# Mutating a nanobody against small nuclear ribonucleoprotein F

An exposed β-sheet edge poses a mixed chemical problem: its backbone offers hydrogen bonds only to a well-aligned partner, while its side chains place nonpolar patches beside charged groups. A 126-residue nanobody (VHH) faced such a site on small nuclear ribonucleoprotein F, an amniote spliceosomal protein. All structures and outcomes described here were computed, and none was measured experimentally.

Target sequence: EDPRNLPLNPKPFLNGLTGKPVMVKLKWGMEYKGYLVSVDGYMNMQLANTEEYIDGALSGHLGEVLIRCNNVLYIRGVEEEEEDGEMRE

Starting nanobody: EVQLVESGGGLVQPGGSLRLSCAASGRINESYIMAWFRQAPGQEREFVAGINWDGDLILYADSVRGRFTNSRDNSKNTLYLQMNSLRAEDTAVYYCAARQTKADVIVLNSGLYAYWGQGTLVTVSS

The predicted pose of the binder on its target:
Amino acid sequence: EDPRNLPLNPKPFLNGLTGKPVMVKLKWGMEYKGYLVSVDGYMNMQLANTEEYIDGALSGHLGEVLIRCNNVLYIRGVEEEEEDGEMRE
Amino acid sequence: EVQLVESGGGLVQPGGSLRLSCAASGRINESYIMAWFRQAPGQEREFVAGINWDGDLILYADSVRGRFTNSRDNSKNTLYLQMNSLRAEDTAVYYCAARQTKADVIVLNSGLYAYWGQGTLVTVSS
């Protein structure tokens, strides 16, 4: 299933990612790694513990952010290592 | 150089309304996220609302959602906060802030905002 798809109700796919670490890549080349906290009715995504990566290099820690869905090239879950290191509350 | 000046604060009864304005001067453009923060005595600044240039990405703190409306008028370089159904806990100095970013991403961390106004006091009391 393409996570960038905008079906009439995209929540079933994104609900599977909620509470988990994700990587979000924007069309401008920035990547955001954090925990998916919520998705609103316009598919905007709220992430926690968010790190910004520019050209593959860590640019900074942003904390909590809101990302506009129409700027997202893709979103994917990240596994194992990030779950251990990034999921502490 | 960006300068921000808030106005519209004052004394209001619980349940009342106020509209805050933030006049921006300097070279504000589409790469700026604007936000409102507030600080009560003895408290840290807390995020209230943020908005992107186009006004189509708006984030509110849970404590104000449904009561406050954040908007901007780019032709006047002005950010607005319409505050309705005010409560005693809304009493604070309200600050306008701006952050330059390519990513059109609203951040809640006040430390990431480079430009700040002097603040305007809102007091909600009977």

Residues are numbered sequentially along each chain, without an antibody numbering scheme. In the starting model, the binder's CDR3 ran alongside a target strand, with Ile106 and Leu108 forming backbone hydrogen bonds to target Leu66 and Glu64. From CDR2, Leu57 and Leu59 rested against target Leu66, and Asp56 formed a salt bridge with target Arg68. Each round mutated the best design so far, called the reference.

## Round 1: L59I and V107H

Versus the reference, L59I with V107H was predicted to bind far worse. Binder Leu59 had contacted target Leu66, and Val107 had lain against target Leu62 and Val65; the mutant could not be placed reliably. A larger, polar histidine may have suited that nonpolar patch poorly, although the branching of isoleucine could also have contributed. Both mutations were discarded.

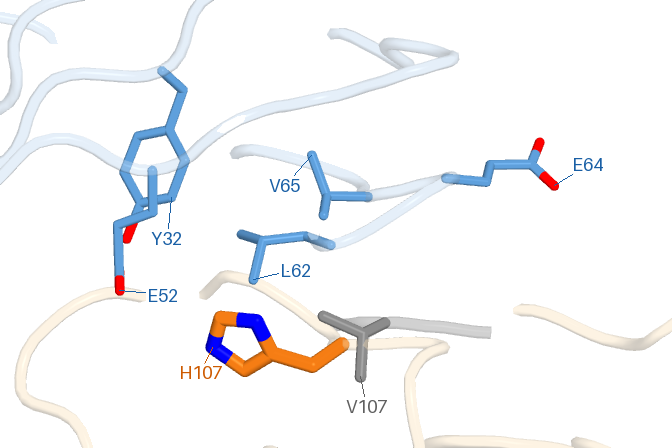
V107H near target Tyr32, Glu52, Leu62, Glu64 and Val65, with the old side chain gray, the new one orange and target residues blue. These views use one predicted model apiece and draw its polar contacts as dashes; a bond that most other predictions lack is treated as absent in the text.

## Round 2: K102R and L112Q

The CDR3 pair K102R and L112Q was a predicted improvement. Binder Gln112 kept leucine's contact with target Leu62 and added a hydrogen bond to the backbone of target His61, which a hydrocarbon side chain cannot make. Arg102 only grazed target Trp28 and Met30, whereas lysine had rested on Met30.

Elsewhere, binder Arg99 gained a salt bridge with target Glu52 and Asp104 a backbone hydrogen bond with target Arg68, while Ile106 lost its packing against target Leu66. The added polar bonds may explain the gain, but neither mutation was isolated. This design became the reference.

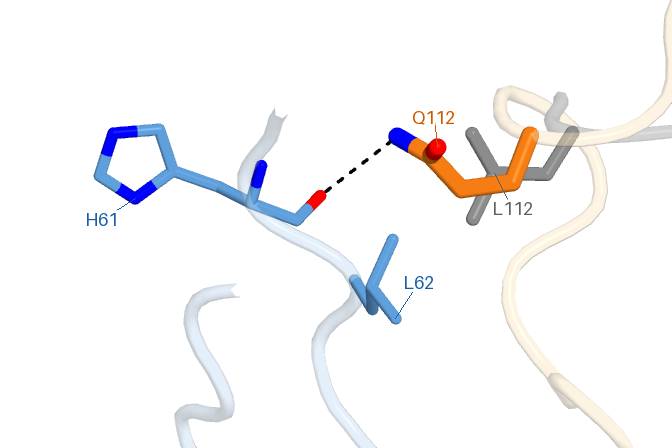
L112Q beside target His61 and Leu62.

## Round 3: R102K and D104A

In the model, R102K with D104A was a regression from the reference. Binder Asp104 had held target Arg68 through packing, a salt bridge and a backbone hydrogen bond, but alanine kept no stable contact. Lys102 merely brushed target Met30. Loss of the carboxylate was a plausible cause, though the reversion at 102 could have shared in it. Neither was kept.

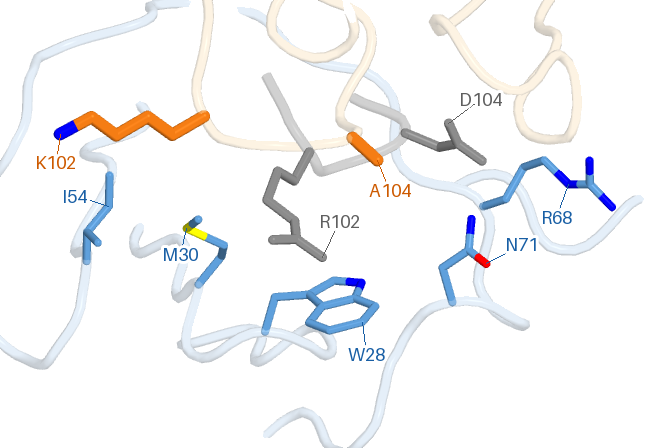
D104A and R102K with target Trp28, Met30, Ile54, Arg68 and Asn71.

## Round 4: L59Y and I106E

In silico, L59Y with I106E sharply lowered affinity. Both binder positions had met target Leu66, the first through its side chain and the second through its backbone, and no dependable complex emerged after mutation. A bulky ring or a charge near that leucine could have disturbed the fit. The reference stood.

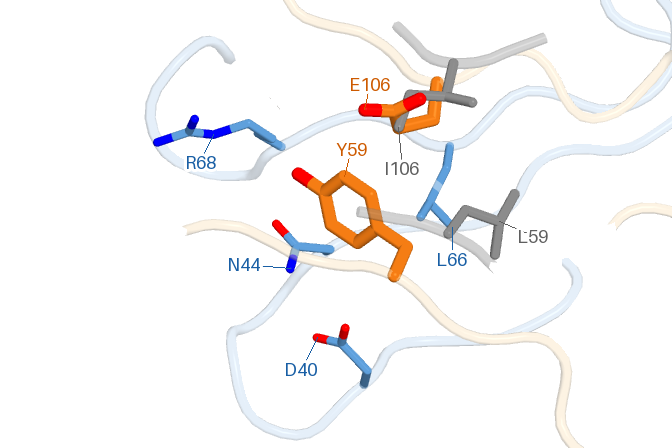
I106E and L59Y near target Asp40, Asn44, Leu66 and Arg68.

## Round 5: L59R

Compared with the reference, L59R was predicted to bind worse. Binder Arg59 still contacted target Leu66 and added a hydrogen bond to target Gln46. Binder Asp56, Arg102 and Ile106 gained packing, while Val105 lost contact with target Tyr32. The new bond may not have repaid the cost of drawing a polar group out of water beside a nonpolar residue. Leucine was retained.

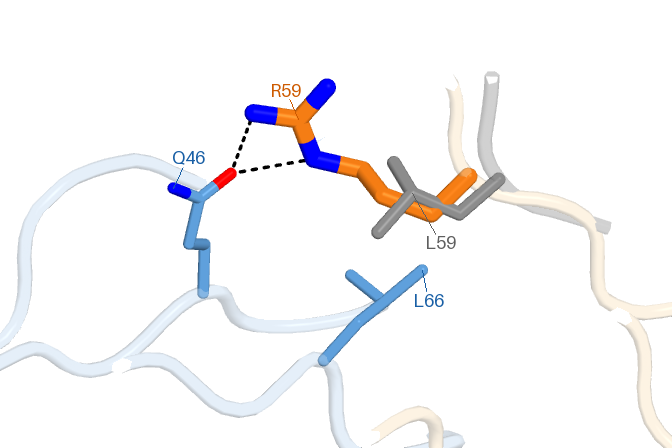
L59R with target Gln46 and Leu66.

## Round 6: L57N and V105D

L57N with V105D amounted to a large predicted setback. Binder Leu57 had lain against target Asn44, Leu66 and Arg68, and Val105 against target Tyr32, Val65 and Ile67. With both made polar, the model found no convincing binding mode. Burying aspartate among nonpolar groups would be costly, but either mutation might have sufficed, and both were dropped.

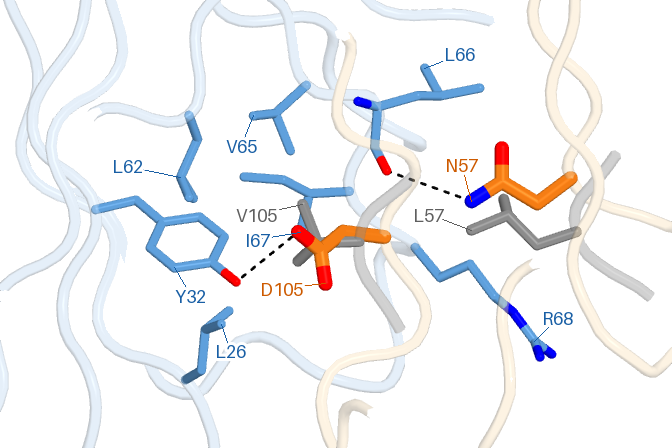
V105D and L57N among target Leu26, Tyr32, Leu62, Val65, Leu66, Ile67 and Arg68.

## Round 7: A103Y and L108Y

For A103Y with L108Y, the computed result was a steep regression. Binder Ala103 had touched target Met30, while Leu108 had lain against target Glu64 and paired with its backbone. The mutant's position on the target was uncertain, perhaps because one or both rings crowded CDR3. The reference was unchanged.

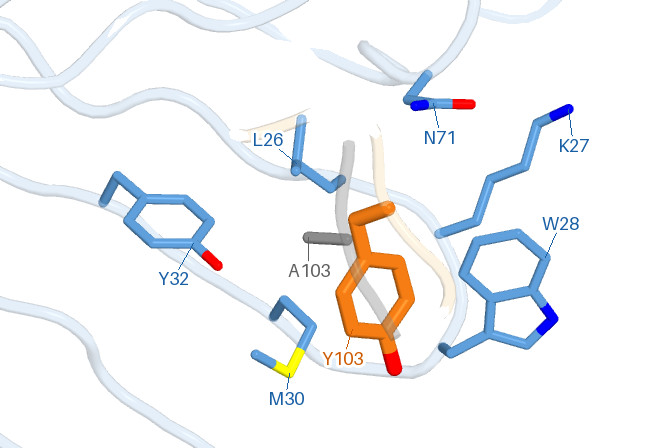
A103Y near target Leu26, Lys27, Trp28, Met30, Tyr32 and Asn71.

## Round 8: R102K and D104N

R102K with D104N was expected to lower affinity. Asparagine resembles aspartate in shape but lacks its charge, and binder Asn104 gave up the hold on target Arg68, only skimming target Asn71. Lys102 kept arginine's faint contacts with target Trp28 and Met30, and binder Asp56 gained a backbone-mediated hydrogen bond to Arg68. This suggested that charge mattered at 104, although R102K again confounded the comparison. Both were rejected.

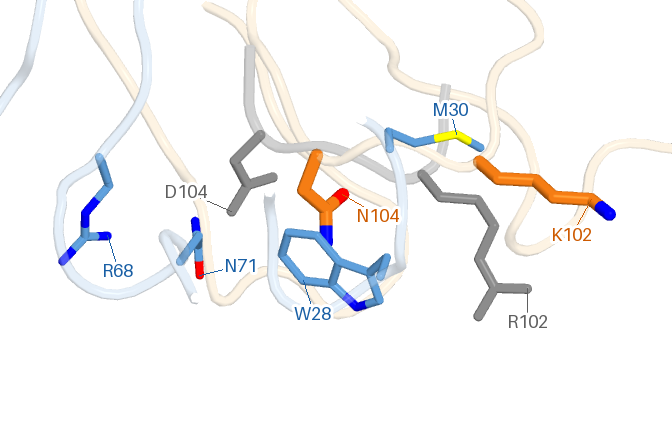
D104N and R102K with target Trp28, Met30, Arg68 and Asn71.

## Round 9: T101N and N109R

Versus the reference, T101N with N109R was predicted to bind about equally well. Binder Asn109 had only grazed target His61 and Leu62, whereas arginine bonded to the His61 backbone and lay against target Leu62 and Gly63. Residue 101 stayed marginal, near target Met30 and now also Tyr32 and Glu52. Binder Ala103 gained a backbone-mediated bond to target Asn71, but Asp104 lost its backbone pairing with target Arg68. These changes may have cancelled, and the pair was not adopted.

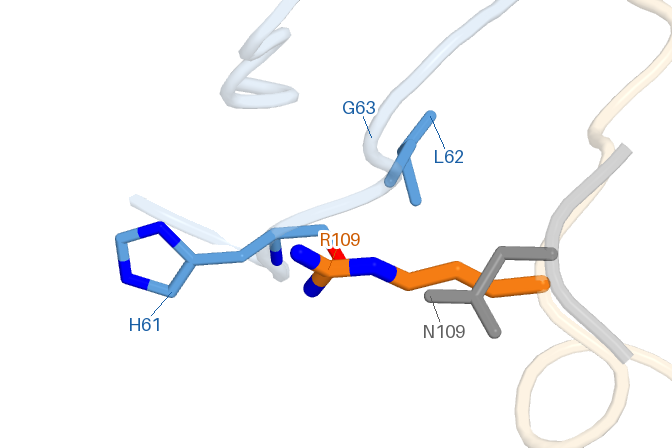
N109R beside target His61, Leu62 and Gly63.

## Round 10: L59Q

L59Q was a setback in the prediction. Like arginine, binder Gln59 kept contact with target Leu66 and hydrogen-bonded to target Gln46, while binder Arg102 and Ile106 gained packing. The contacts alone did not explain the decline. Because a neutral amide also lost ground, polarity in general, rather than charge alone, appeared unfavorable here. Leucine stayed.

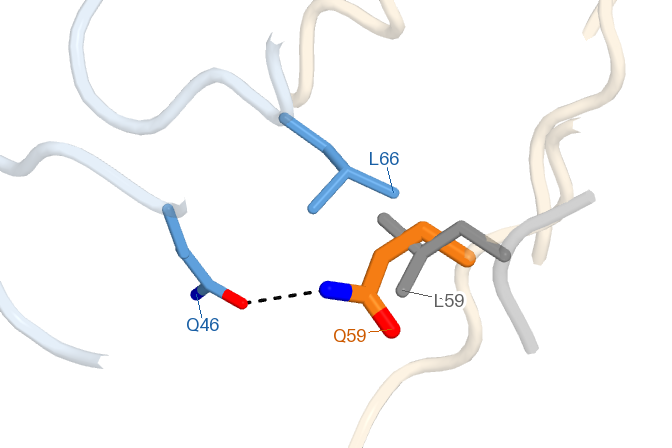
L59Q with target Gln46 and Leu66.

## Round 11: I106V and N109Y

The model scored I106V with N109Y as a major regression. Binder Ile106 had paired with the backbone of target Leu66, and Asn109 had sat loosely by target His61 and Leu62. The mutant yielded no trustworthy complex, so contacts could not show whether the shorter valine or the rigid tyrosine was responsible. Neither was kept.

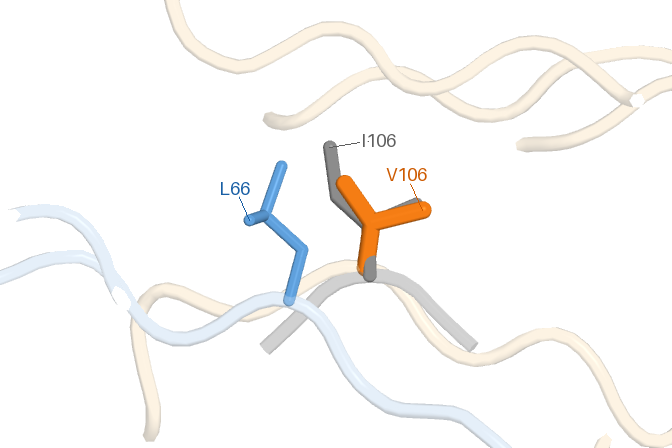
I106V beside target Leu66.

## Round 12: I106W

In silico, I106W lowered affinity. The backbone bond to target Leu66 survived, but CDR2 contacts shifted: binder Asp56 lost its salt bridge with target Arg68, and Leu57 left target Asn44 and Leu66. Binder Phe47 and Leu59 gained contacts with target Leu66 and Asn44, respectively, and binder Arg65 paired with target Asp40. The large indole probably pushed the nanobody into a less favorable seating. Isoleucine was retained.

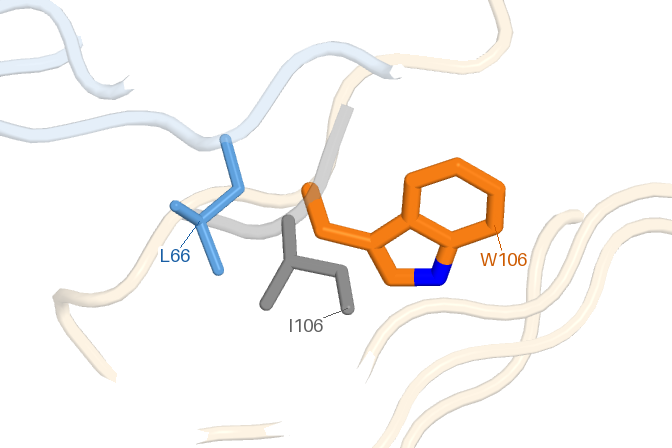
I106W beside target Leu66.

## Round 13: L57D and D104T

Relative to the reference, L57D with D104T was predicted to bind much worse. Binder Leu57 had covered target Asn44, Leu66 and Arg68, and Asp104 had paired with that same arginine. No reliable arrangement was found for the mutant. A carboxylate at 57 apparently could not compensate for losing both a nonpolar contact and the acid at 104. The pair was discarded.

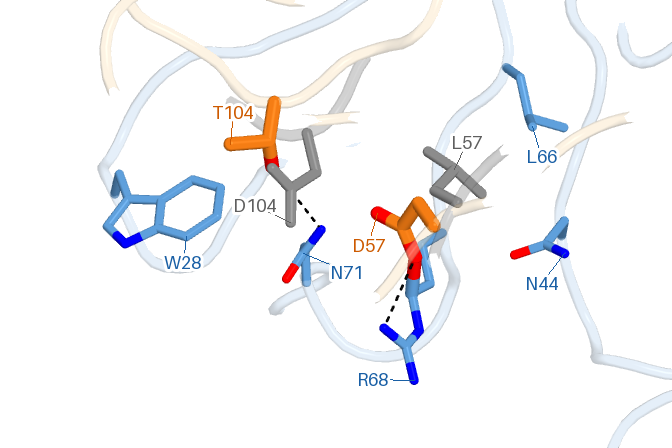
L57D and D104T near target Trp28, Asn44, Leu66, Arg68 and Asn71.

## Round 14: L59M and N109K

L59M with N109K came out as a computed improvement. Binder Met59 preserved the contact with target Leu66 while remaining nonpolar. Lys109 replaced asparagine's glancing contacts with a hydrogen bond to the backbone of target His61 and packing against target Leu62. Binder Ile106 and Val107 also gained packing with target Leu66 and Val65, respectively. Arg109 had made similar contacts without a net gain, so lysine could not be credited alone. This design became the reference.

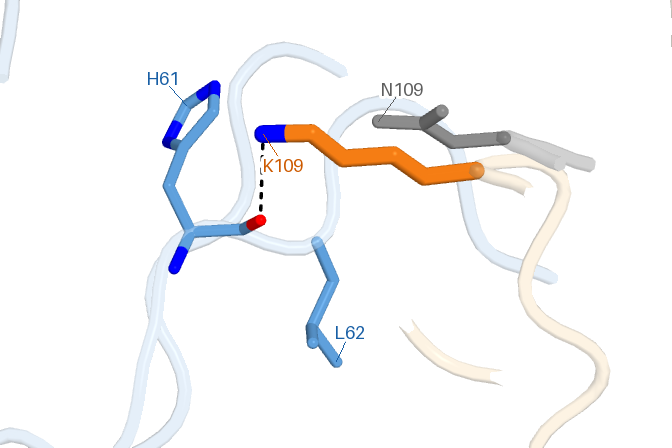
N109K beside target His61 and Leu62.

## Round 15: L57F

L57F represented a predicted advance on the reference. Binder Phe57 kept leucine's contacts with target Asn44, Leu66 and Arg68 and also reached target Ile67. Binder Ala103 gained contact with target Trp28 and Asp104 a backbone-mediated bond to target Asn71, though Ile106 lost its packing against Leu66. The broad ring probably covered this surface more fully, consistent with the poor showing of designs bearing small polar residues here. The mutant became the reference.

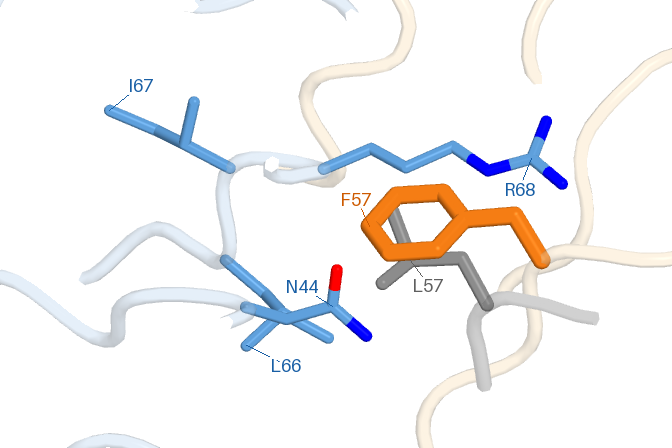
L57F against target Asn44, Leu66, Ile67 and Arg68.

## Round 16: D56N and A103M

D56N with A103M was expected to reduce affinity. Binder Asn56 made only a hydrogen bond to target Arg68 where aspartate had formed a salt bridge. Met103 extended alanine's contacts with target Trp28 and Met30 to Leu26 and Asn71, and binder Met59 reached target Gln46. However, binder Arg99 lost its salt bridge with target Glu52, and Asp104 its bond to Asn71. The weakened polar network may have outweighed the added packing. Neither mutation was adopted.

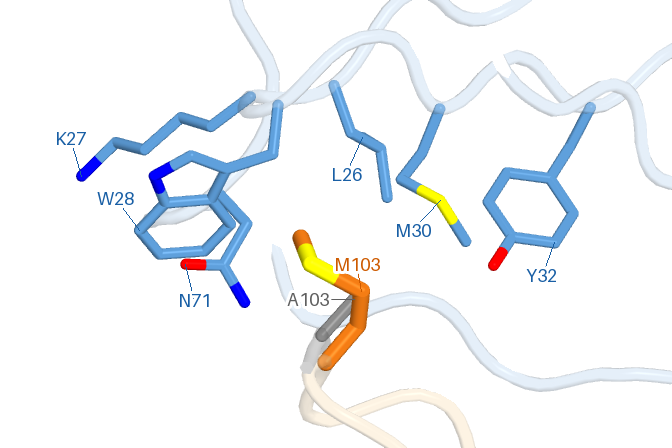
A103M among target Leu26, Lys27, Trp28, Met30, Tyr32 and Asn71.

## Round 17: N52Q and D104E

Versus the reference, N52Q with D104E was predicted to bind far worse. Binder Gln52, like asparagine, only brushed target Arg68. Glu104 preserved aspartate's interactions with that arginine and both touched and hydrogen-bonded to target Asn71, while binder Ala103 lost contact with target Trp28. These modest changes did not explain so large a decline, though strain from the longer side chains was possible. The reference was retained.

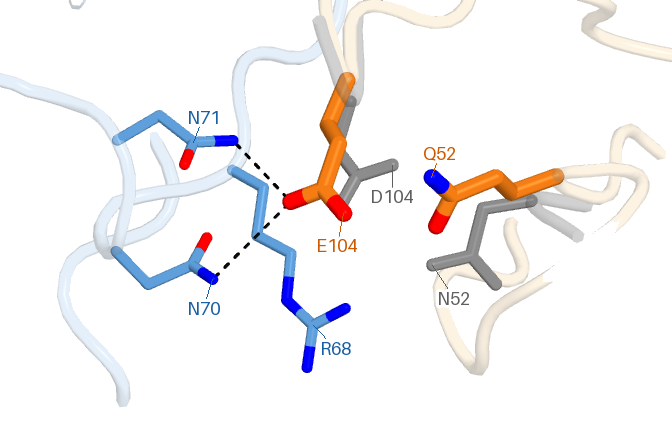
D104E and N52Q with target Arg68, Asn70 and Asn71.

## The resulting design

The best design overall came from round 15 and carried L57F, L59M, K102R, N109K and L112Q. It was predicted to bind far better than the starting nanobody, with a confidently modelled interface.

Final nanobody: EVQLVESGGGLVQPGGSLRLSCAASGRINESYIMAWFRQAPGQEREFVAGINWDGDFIMYADSVRGRFTNSRDNSKNTLYLQMNSLRAEDTAVYYCAARQTRADVIVLKSGQYAYWGQGTLVTVSS

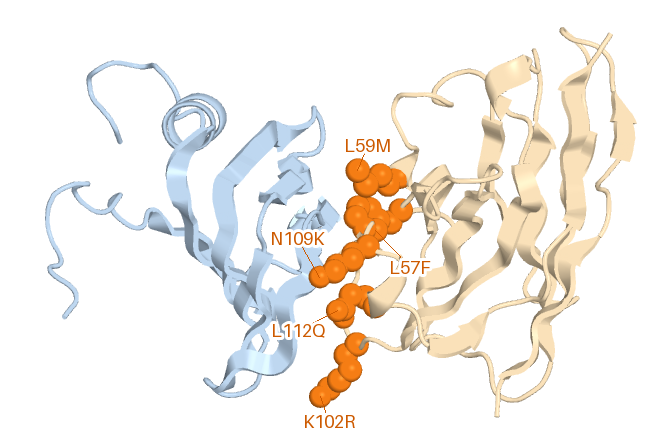
The final complex, with the target pale blue, the binder pale orange and side chains that differ from the start as orange spheres.

## What this target wants from a binder

The predictions favored a CDR3 paired with the target's backbone, through binder residues 104, 106 and 108 opposite target Arg68, Leu66 and Glu64. Valines at binder 105 and 107 covered the nonpolar patch of target Tyr32, Leu62, Val65 and Ile67, and isoleucine was preferred to tryptophan at 106. Over target Leu66, the models favored nonpolar CDR2 residues: phenylalanine at 57 and methionine or leucine at 59.

Around this core, the favored design placed aspartates at binder 56 and 104 against target Arg68, and Arg99 against target Glu52. Binder Arg102 and the small Ala103 met target Trp28. Long, flexible polar residues, Lys109 and Gln112, lay against target Leu62, with Gln112 bonding to the backbone of target His61 in the final model.

The predictions argued most directly against arginine or glutamine at binder 59 and tryptophan at 106. Evidence from paired mutations, and therefore less certain, also disfavored polar residues at 57 and 105–107, enlargement at 103, tyrosine at 59, 108 or 109, and replacement of either aspartate. Extra contacts did not by themselves ensure better predicted binding.